One phenylalanine gives this target site its character: a broad, greasy ring on a helix, with charged residues for neighbours. What should a binder set against it, and what should surround that contact? The target is the ribonuclease P protein component from unclassified Flavobacteriaceae, part of the enzyme that trims precursor tRNAs. The binder is a nanobody. Structures and binding changes alike are computed, and no measurement has confirmed them.

Target sequence: MFSLPKLFRLKNENQIKLLFDKGKTITYGGITLKYLQTNDELKVGFSAPKRRFPKAVLRNKIKRRMRESFRLQYREILGVDFKGLGYFIFTSKKEVKTSDVHRTFTNILTKWKNSEA
Starting nanobody: QVQLVETGGGLVQTGGSLRLSCKASGRDIDAYAIGWFRQAPGKERDFVAKIILIFGITTYADSVKGRFTISRDNASNMVYLLMNNLKPEDTAVYYCAAANLFENGITDAEKYTYWGQGTQVTVSS

Folding the sequences together gives this model.
Amino acid sequence: MFSLPKLFRLKNENQIKLLFDKGKTITYGGITLKYLQTNDELKVGFSAPKRRFPKAVLRNKIKRRMRESFRLQYREILGVDFKGLGYFIFTSKKEVKTSDVHRTFTNILTKWKNSEA
Amino acid sequence: QVQLVETGGGLVQTGGSLRLSCKASGRDIDAYAIGWFRQAPGKERDFVAKIILIFGITTYADSVKGRFTISRDNASNMVYLLMNNLKPEDTAVYYCAAANLFENGITDAEKYTYWGQGTQVTVSS
């Protein structure tokens, strides 16, 4: 019930190409959001760079923490009918605490919501 | 910054194949798209192909789709352009270039901040 539904996950290559070709950027707290306003259901993705984090276990941990922070906050901050494409990329040089990721997502999601006003 | 060095150009007959290499080095290189552009004599620089490094997602100009393949080696900072079924129209100086993904847009050449020196490809009839 609290997991992010799979249909909200951004996996379509053409949508990812569009997002990175045309999208805008918000950077805060070692996380970068590429985002694009659309008329379609919200879809989001999460990435941790292999070159900076070569071990898969660590990359998956980082992605899980970002996904969890998004899942817990997106309805209150963005709203249930929010539309668009987003991709969150972990750009910090080192692993961070769960509380720091959560706070960073509060700020990034607030900035994203305000960008559509 | 980012430093880009192209190799692998040369003379090849029509229908032949050639592989260009781009050694892309620098801090946080995964935050970039790597593109190949080409410029024939007396013409403007044209987009050929790009790869978004963190996803491995590729885009091609229509004129090269099905003939050219851009790829990367995850173990090294190498990006390749494999050119098959070459035509005289493919004759140009080929440039490797880098654009920061976290700035706005990466579709146009003007968004590419770093450029290599270029490598000549000549396709004889």

Numbering runs sequentially along each chain shown. The phenylalanine is the target's Phe20. In the starting model, binder residues Ile52 and Phe55 (CDR2) and Leu101 (CDR3) pack against it. Binder Asp28 and Asp30 (CDR1) pair with target Arg52 and Arg51, while Phe102 (CDR3) reaches target strands. Each trial alters the incumbent, the best design so far, and a swap is carried forward only if it ranks better.

## Trial 1: F102T

Q: True or false: with F102T in CDR3, the binder is predicted to bind the target less well than the incumbent.

A: True; predicted binding is worse, and the incumbent stays. Phe102 packs on the target's Thr32, Ile89 and Thr91, and its backbone hydrogen-bonds to Thr25. The model cannot place Thr102 with confidence, so its contacts are unknown. A likely reason for the drop is that threonine is too small to replace the ring's greasy surface.

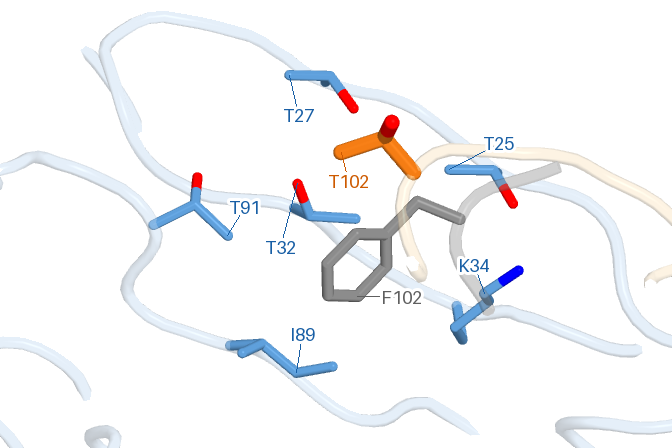
Close-up of F102T, with the old side chain gray, the new one orange and target residues Thr25, Thr27, Thr32, Lys34, Ile89 and Thr91 blue. Dashes in these pictures mark polar contacts in a single prediction; a bond that most other predictions lack is treated as absent in the text.

## Trial 2: N104Y

Q: Predict the consequence of N104Y, also in CDR3, for target engagement.

A: Probably no change in engagement, so the incumbent stays. Asn104 only grazes the target's Gly23, Lys24, Thr25 and Lys34; Tyr104 just brushes Gly23. Elsewhere, binder Ile54 loses its packing on target Ile89. The larger aromatic side chain finds no firm partner here, which may be why its size brings no predicted benefit.

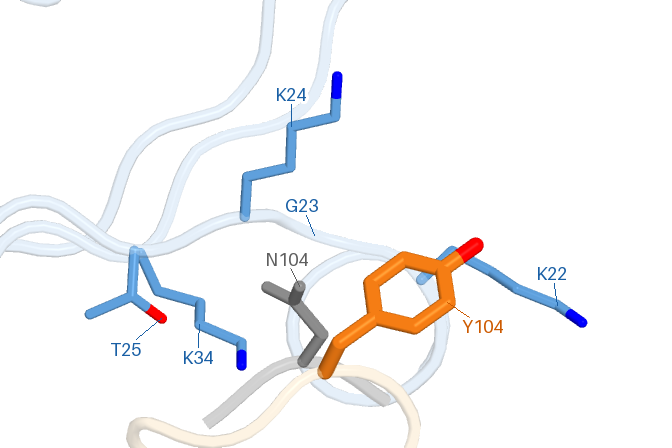
Close-up of N104Y, with target residues Lys22, Gly23, Lys24, Thr25 and Lys34.

## Trial 3: N104Q

Q: Could N104Q weaken the interaction with the target?

A: Unlikely; predicted binding stays similar, and so does the incumbent. In place of asparagine's loose touches, the longer Gln104 side chain hydrogen-bonds to the backbone of target Lys22. Meanwhile, binder Asp30 loses its salt bridge with target Arg51. The gain and the loss may offset each other.

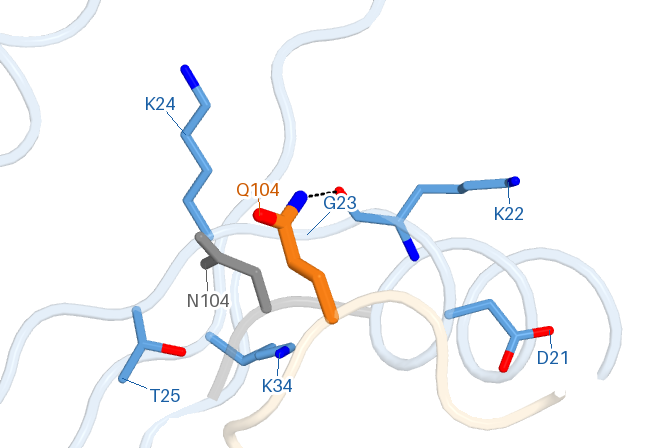
Close-up of N104Q, with target residues Asp21, Lys22, Gly23, Lys24, Thr25 and Lys34.

## Trial 4: K50Y

Q: Real talk, is K50Y in CDR2 bad news for binding?

A: No, it's neutral news in the prediction, and the incumbent stays. Lys50 forms a salt bridge with target Asp21, and Tyr50, lacking the positive charge, has no lasting contact. CDR3 shifts its contacts too: Phe102 packs on target Thr25 and its backbone bonds to Lys34, as does Asn104, while Leu101 loses its own backbone bond to Lys34. These gains may make up for the lost charge pair.

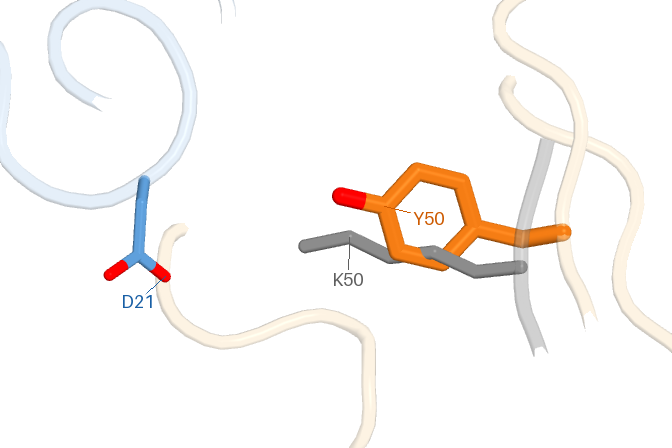
Close-up of K50Y, with target residue Asp21.

## Trial 5: T59Q

Q: Would the T59Q variant, changed in CDR2, outcompete the incumbent for the target?

A: Plausibly not; the two look evenly matched in the prediction, and the incumbent stays. Thr59 makes only slight contact with target Lys17. The longer, polar Gln59 reaches target Asp21 and hydrogen-bonds to it. The contacts alone don't show why this extra bond brings no predicted gain.

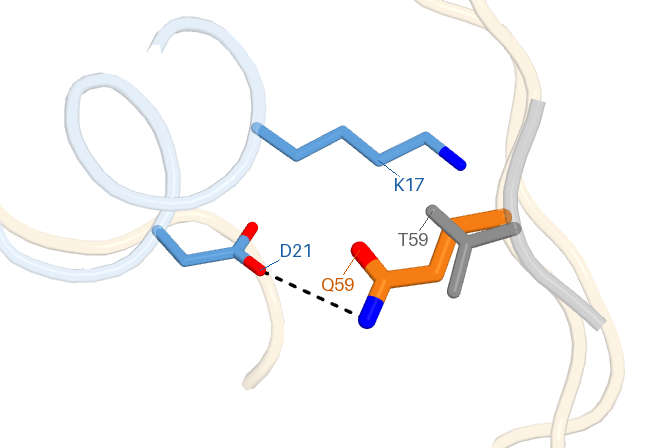
Close-up of T59Q, with target residues Lys17 and Asp21.

## Trial 6: D30E

Q: Does the D30E variant, changed in CDR1, weaken or strengthen the association of the binder with the target?

A: Neither, by prediction, so the incumbent stays. Asp30 packs on target Arg51, pairs with its charge and hydrogen-bonds to its backbone. Glu30 gives up the salt bridge but packs on target Pro49 and Lys50, and its side chain bonds to the backbones of Lys50 and Arg51. Binder Ile54 also loses target Ile89. Glutamate keeps the negative charge on a longer side chain, which may be why this basic stretch tolerates it.

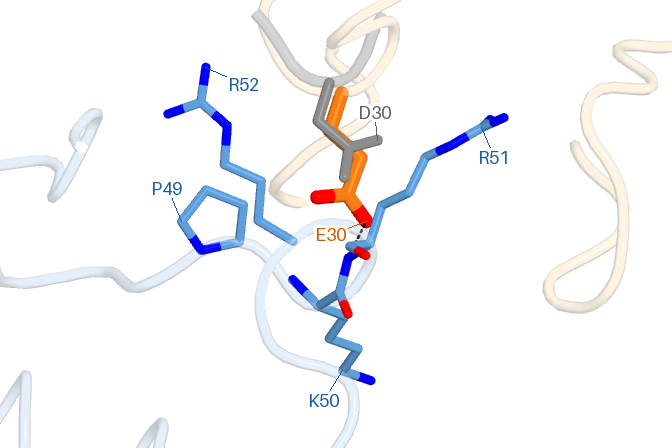
Close-up of D30E, with target residues Pro49, Lys50, Arg51 and Arg52.

## Trial 7: F102T and N104T

Q: True or false: with F102T and N104T together, the binder is predicted to bind the target as well as the incumbent.

A: False; it is predicted to bind less well, and the incumbent stays. Neither new threonine has a position the model is sure of, so Phe102's packing on target Thr32, Ile89 and Thr91 has no visible replacement. F102T alone already ranks worse in trial 1, so losing the ring may account for this result too. What N104T adds cannot be separated out.

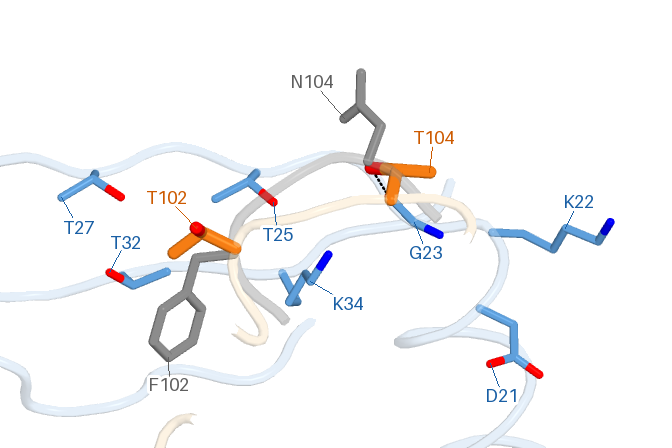
Close-up of F102T and N104T, with target residues Asp21, Lys22, Gly23, Thr25, Thr27, Thr32 and Lys34.

## Trial 8: E103G

Q: Predict the consequence of E103G in CDR3 for target engagement.

A: Probably no change in engagement; the incumbent stays. Glu103 meets target Lys34 through a hydrogen bond from its own backbone, and Gly103 makes the same bond. The glutamate side chain shows no contact of its own, so removing it probably costs little.

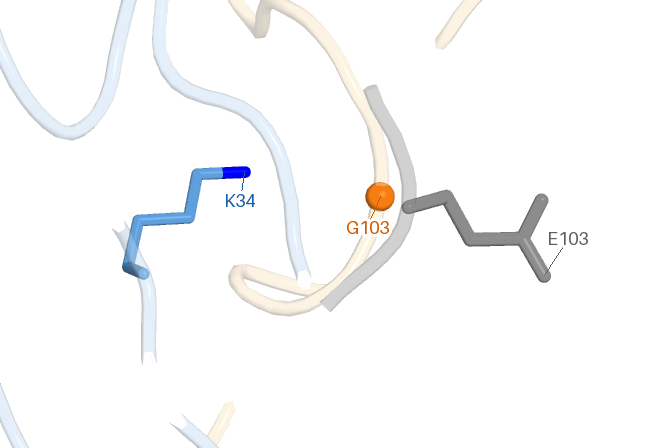
Close-up of E103G, with target residue Lys34.

## Trial 9: E103L

Q: Could E103L weaken the interaction with the target?

A: Unlikely; it is predicted to stay similar, and the incumbent is unchanged. Again the backbone bond to target Lys34 survives. Negative glutamate, bare glycine and greasy leucine all rank alike here, which suggests that the backbone matters more than the side chain at this position.

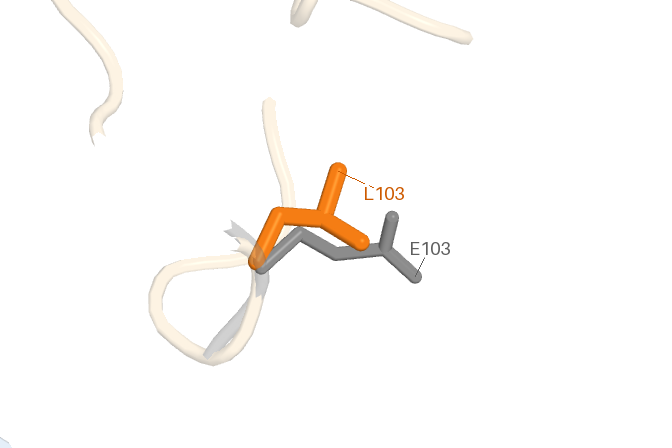
Close-up of E103L, where no target residue is close enough to be drawn.

## Trial 10: G105A

Q: Real talk, is G105A in CDR3 bad news for binding?

A: No, the prediction is neutral, and the incumbent stays. Gly105 lightly touches the target's Phe20, Asp21, Gly23 and Lys34. Ala105 keeps all of these but Gly23, and adds a light touch on Lys22. Alanine is only slightly larger than glycine, so a small effect is unsurprising.

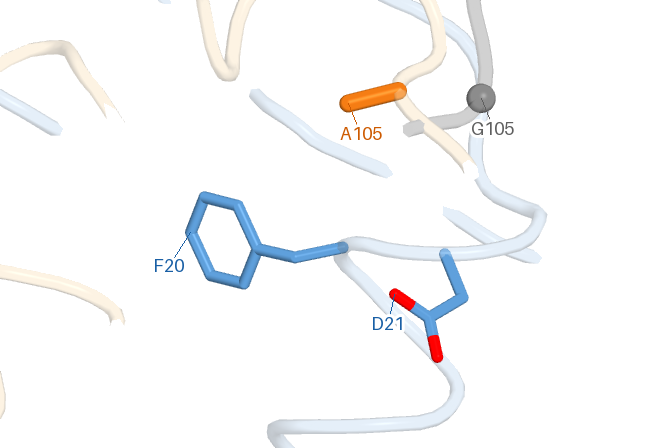
Close-up of G105A, with target residues Phe20 and Asp21.

## Trial 11: I29Y and I54L

Q: Would a variant with I29Y in CDR1 and I54L in CDR2 outcompete the incumbent for the target?

A: Yes, plausibly it would: predicted binding is better, and the pair becomes the new incumbent. Tyr29 packs on target Arg51, just as Ile29 does. Leu54 keeps Ile54's packing on target Ile89 and adds Ser47. That wider contact may help, but the swaps arrive together, so neither can be credited alone.

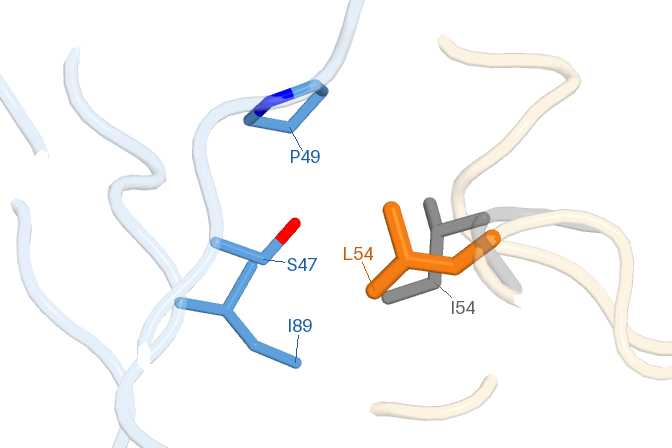
Close-up of I54L, with target residues Ser47, Pro49 and Ile89.

## Trial 12: A33H

Q: Does the A33H variant, changed in CDR1, weaken or strengthen the association of the binder with the target?

A: Strengthens it, by a large predicted margin, and A33H joins the incumbent. Ala33 has no lasting target contact, and His33 only lightly touches Phe20. Around it, binder Phe102 now packs on Phe20, while Asn104 packs on target Asp21 and bonds to the backbone of Lys22. Some contacts go: Leu54 with Ser47, and backbone bonds from Leu101 to Lys34 and from Phe102 to Thr25. The larger, aromatic histidine may help mostly through its neighbours, though the contacts don't fully explain so big a gain.

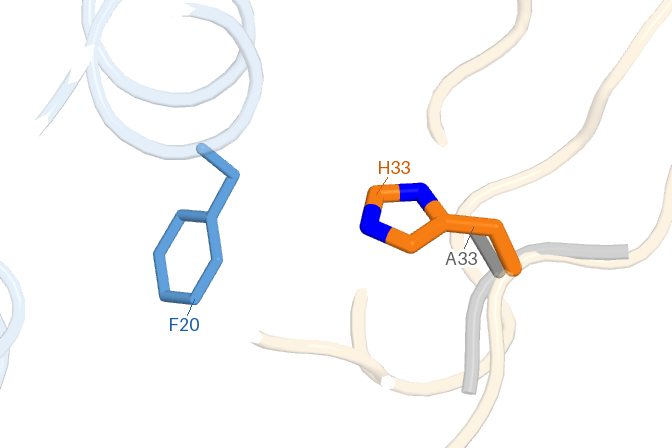
Close-up of A33H, with target residue Phe20.

## Trial 13: L54I and N104T

Q: True or false: with L54I and N104T, the binder is predicted to bind the target better than the incumbent.

A: False; it is predicted to bind less well, and the incumbent stays. Leu54 packs on target Ile89, whereas Ile54 packs on Pro49 instead. Thr104 still packs on target Asp21 and Lys22 but loses asparagine's hydrogen bonds to Lys34 and to the backbones of Lys22 and Gly23. Threonine lacks asparagine's amide, a plausible part of the cost, but the two swaps cannot be told apart.

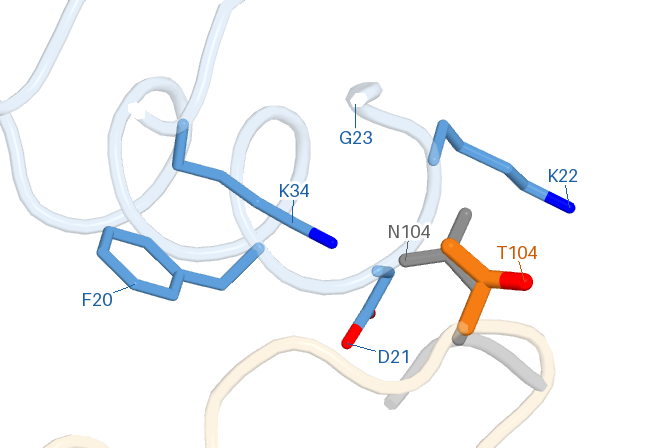
Close-up of N104T, with target residues Phe20, Asp21, Lys22, Gly23 and Lys34.

## Trial 14: I52G

Q: Predict the consequence of I52G in CDR2 for target engagement.

A: Probably much weaker engagement; the incumbent stays. In this incumbent, Ile52 touches target Phe20 only lightly, and the model gives Gly52 no dependable position. Glycine removes the whole greasy side chain and makes the backbone more flexible, which may unsettle the loop. The light contact alone doesn't explain so large a predicted loss.

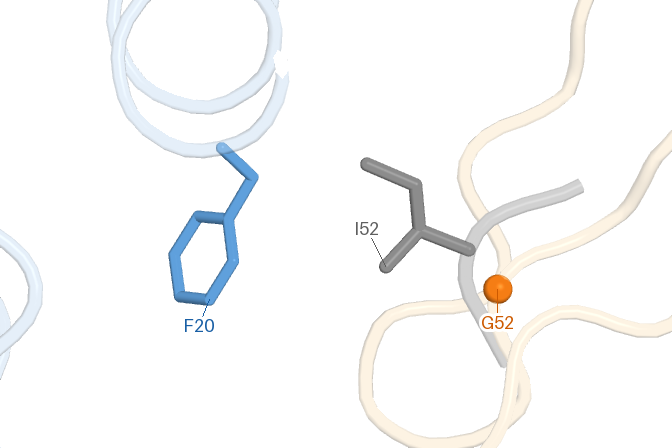
Close-up of I52G, with target residue Phe20.

## Trial 15: L54G and N104S

Q: Could L54G and N104S together weaken the interaction with the target?

A: Yes, they likely weaken it, by a large predicted margin, and the incumbent stays. Gly54 loses the packing on target Ile89. Ser104 keeps hydrogen bonds to Lys34 and the backbone of Gly23, but not the packing on Asp21 and Lys22 or the bond to Lys22's backbone. Binder Phe102 also comes away from Phe20. Both new side chains are smaller, which may leave the contact thinner; their shares remain unknown.

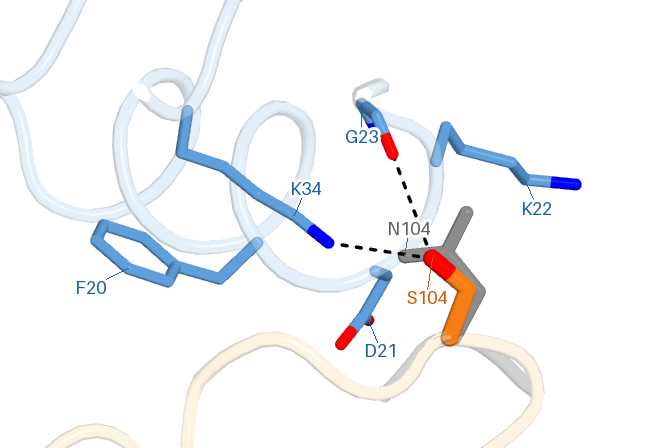
Close-up of N104S, with target residues Phe20, Asp21, Lys22, Gly23 and Lys34.

## Trial 16: F55L

Q: Real talk, is F55L in CDR2 bad news for binding?

A: Yes, predicted binding suffers, and the incumbent stays. Phe55 packs on the target's Ile16, Phe20 and Tyr87; Leu55 keeps the last two but loses Ile16. Binder Ile52 now packs on Phe20 and Leu54 on Ser47, while Phe102 lets go of Phe20. Leucine is greasy too, but smaller and without a ring, so it probably fills this spot less well.

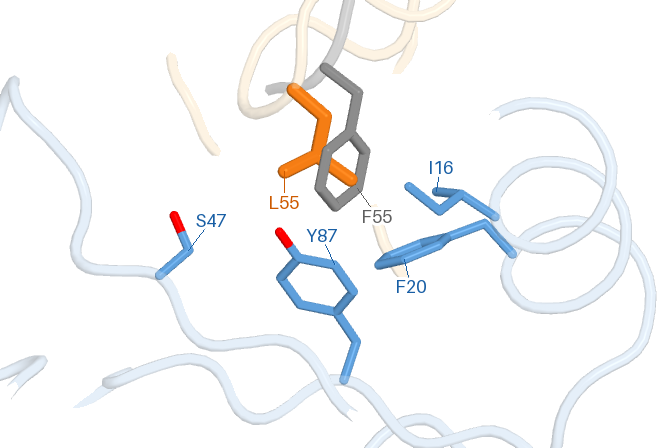
Close-up of F55L, with target residues Ile16, Phe20, Ser47 and Tyr87.

## Trial 17: I106T

Q: Would the I106T variant, changed in CDR3, outcompete the incumbent for the target?

A: Yes, plausibly it would: predicted binding is better, and I106T is carried forward. Both Ile106 and Thr106 touch target Asp21 only lightly. Nearby, the backbone of Gly105 gains a hydrogen bond to Asp21, and Leu54 packs on Ser47 again. A polar threonine may suit the surroundings of a charged aspartate better than a greasy isoleucine does.

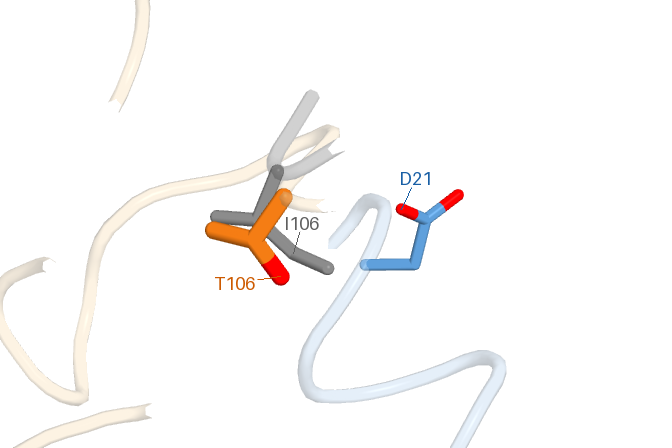
Close-up of I106T, with target residue Asp21.

## Trial 18: F102T

Q: Does the F102T variant, now made in the updated incumbent, weaken or strengthen the association of the binder with the target?

A: Weakens it, by a large predicted margin, so the incumbent stays. Phe102 packs on the target's Phe20, Thr32, Ile89 and Thr91. Thr102 packs only on Thr25, although its backbone bonds to Thr25 and Lys34. Binder Lys50 regains its salt bridge with Asp21 and Glu103 its backbone bond to Lys34, but Asn104 loses Lys34 and Gly105 a backbone bond to Asp21. The polar gains apparently don't make up for the missing ring.

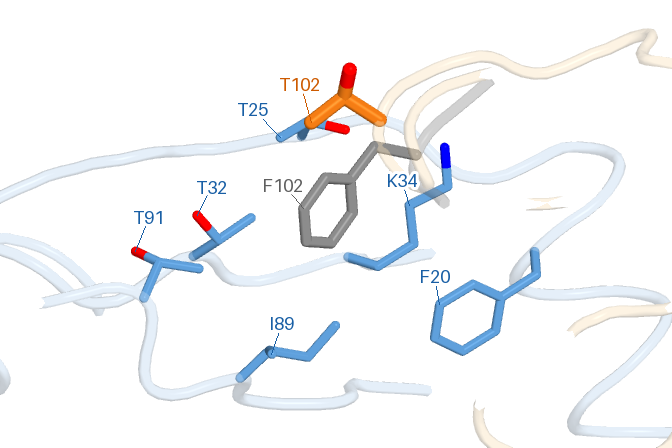
Close-up of F102T, with target residues Phe20, Thr25, Thr32, Lys34, Ile89 and Thr91.

## What this target wants from a binder

The overall best design carries I29Y, A33H, I54L and I106T, and is predicted to bind far better than the start.

Final nanobody: QVQLVETGGGLVQTGGSLRLSCKASGRDYDAYHIGWFRQAPGKERDFVAKIILLFGITTYADSVKGRFTISRDNASNMVYLLMNNLKPEDTAVYYCAAANLFENGTTDAEKYTYWGQGTQVTVSS

The predictions favor a greasy, ring-bearing core around target Phe20. Position 102 has the clearest case: it wants phenylalanine, and threonine ranks worse in every trial. Position 55 also favors phenylalanine over the smaller leucine. Position 52 needs more than glycine, and isoleucine serves well. At 54, leucine looks like the best choice, though every swap there came with another.

Around that core, histidine is strongly favored over alanine at 33, and threonine over isoleucine at 106. Asparagine suits 104 once it bonds with target Lys34 and the backbones of Lys22 and Gly23. Threonine and serine there appear only in weaker pairs, so their own cost is uncertain; tyrosine and glutamine are neutral, but were tried only in the starting design. Near the target's basic Arg51, position 30 accepts either acid.

Positions 50, 59, 103 and 105 tolerate the swaps tried in the starting design, so they look like poor places to seek large gains. Above all, the predictions advise against trimming the greasy side chains that face Phe20 and Ile89, and against counting on a new hydrogen bond to pay for a lost ring.

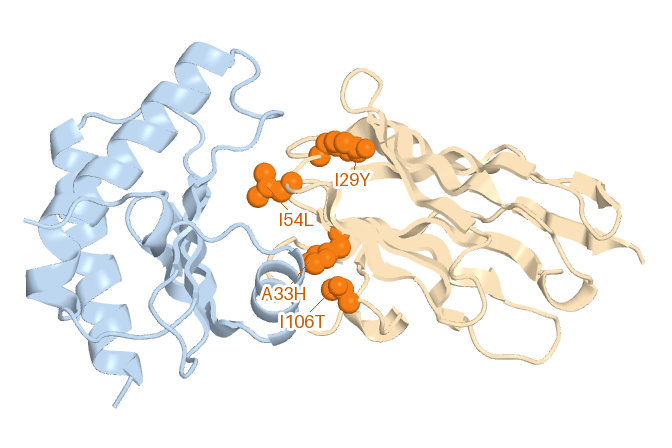
The whole final complex, with the target pale blue, the binder pale orange and the side chains that differ from the start shown as orange spheres.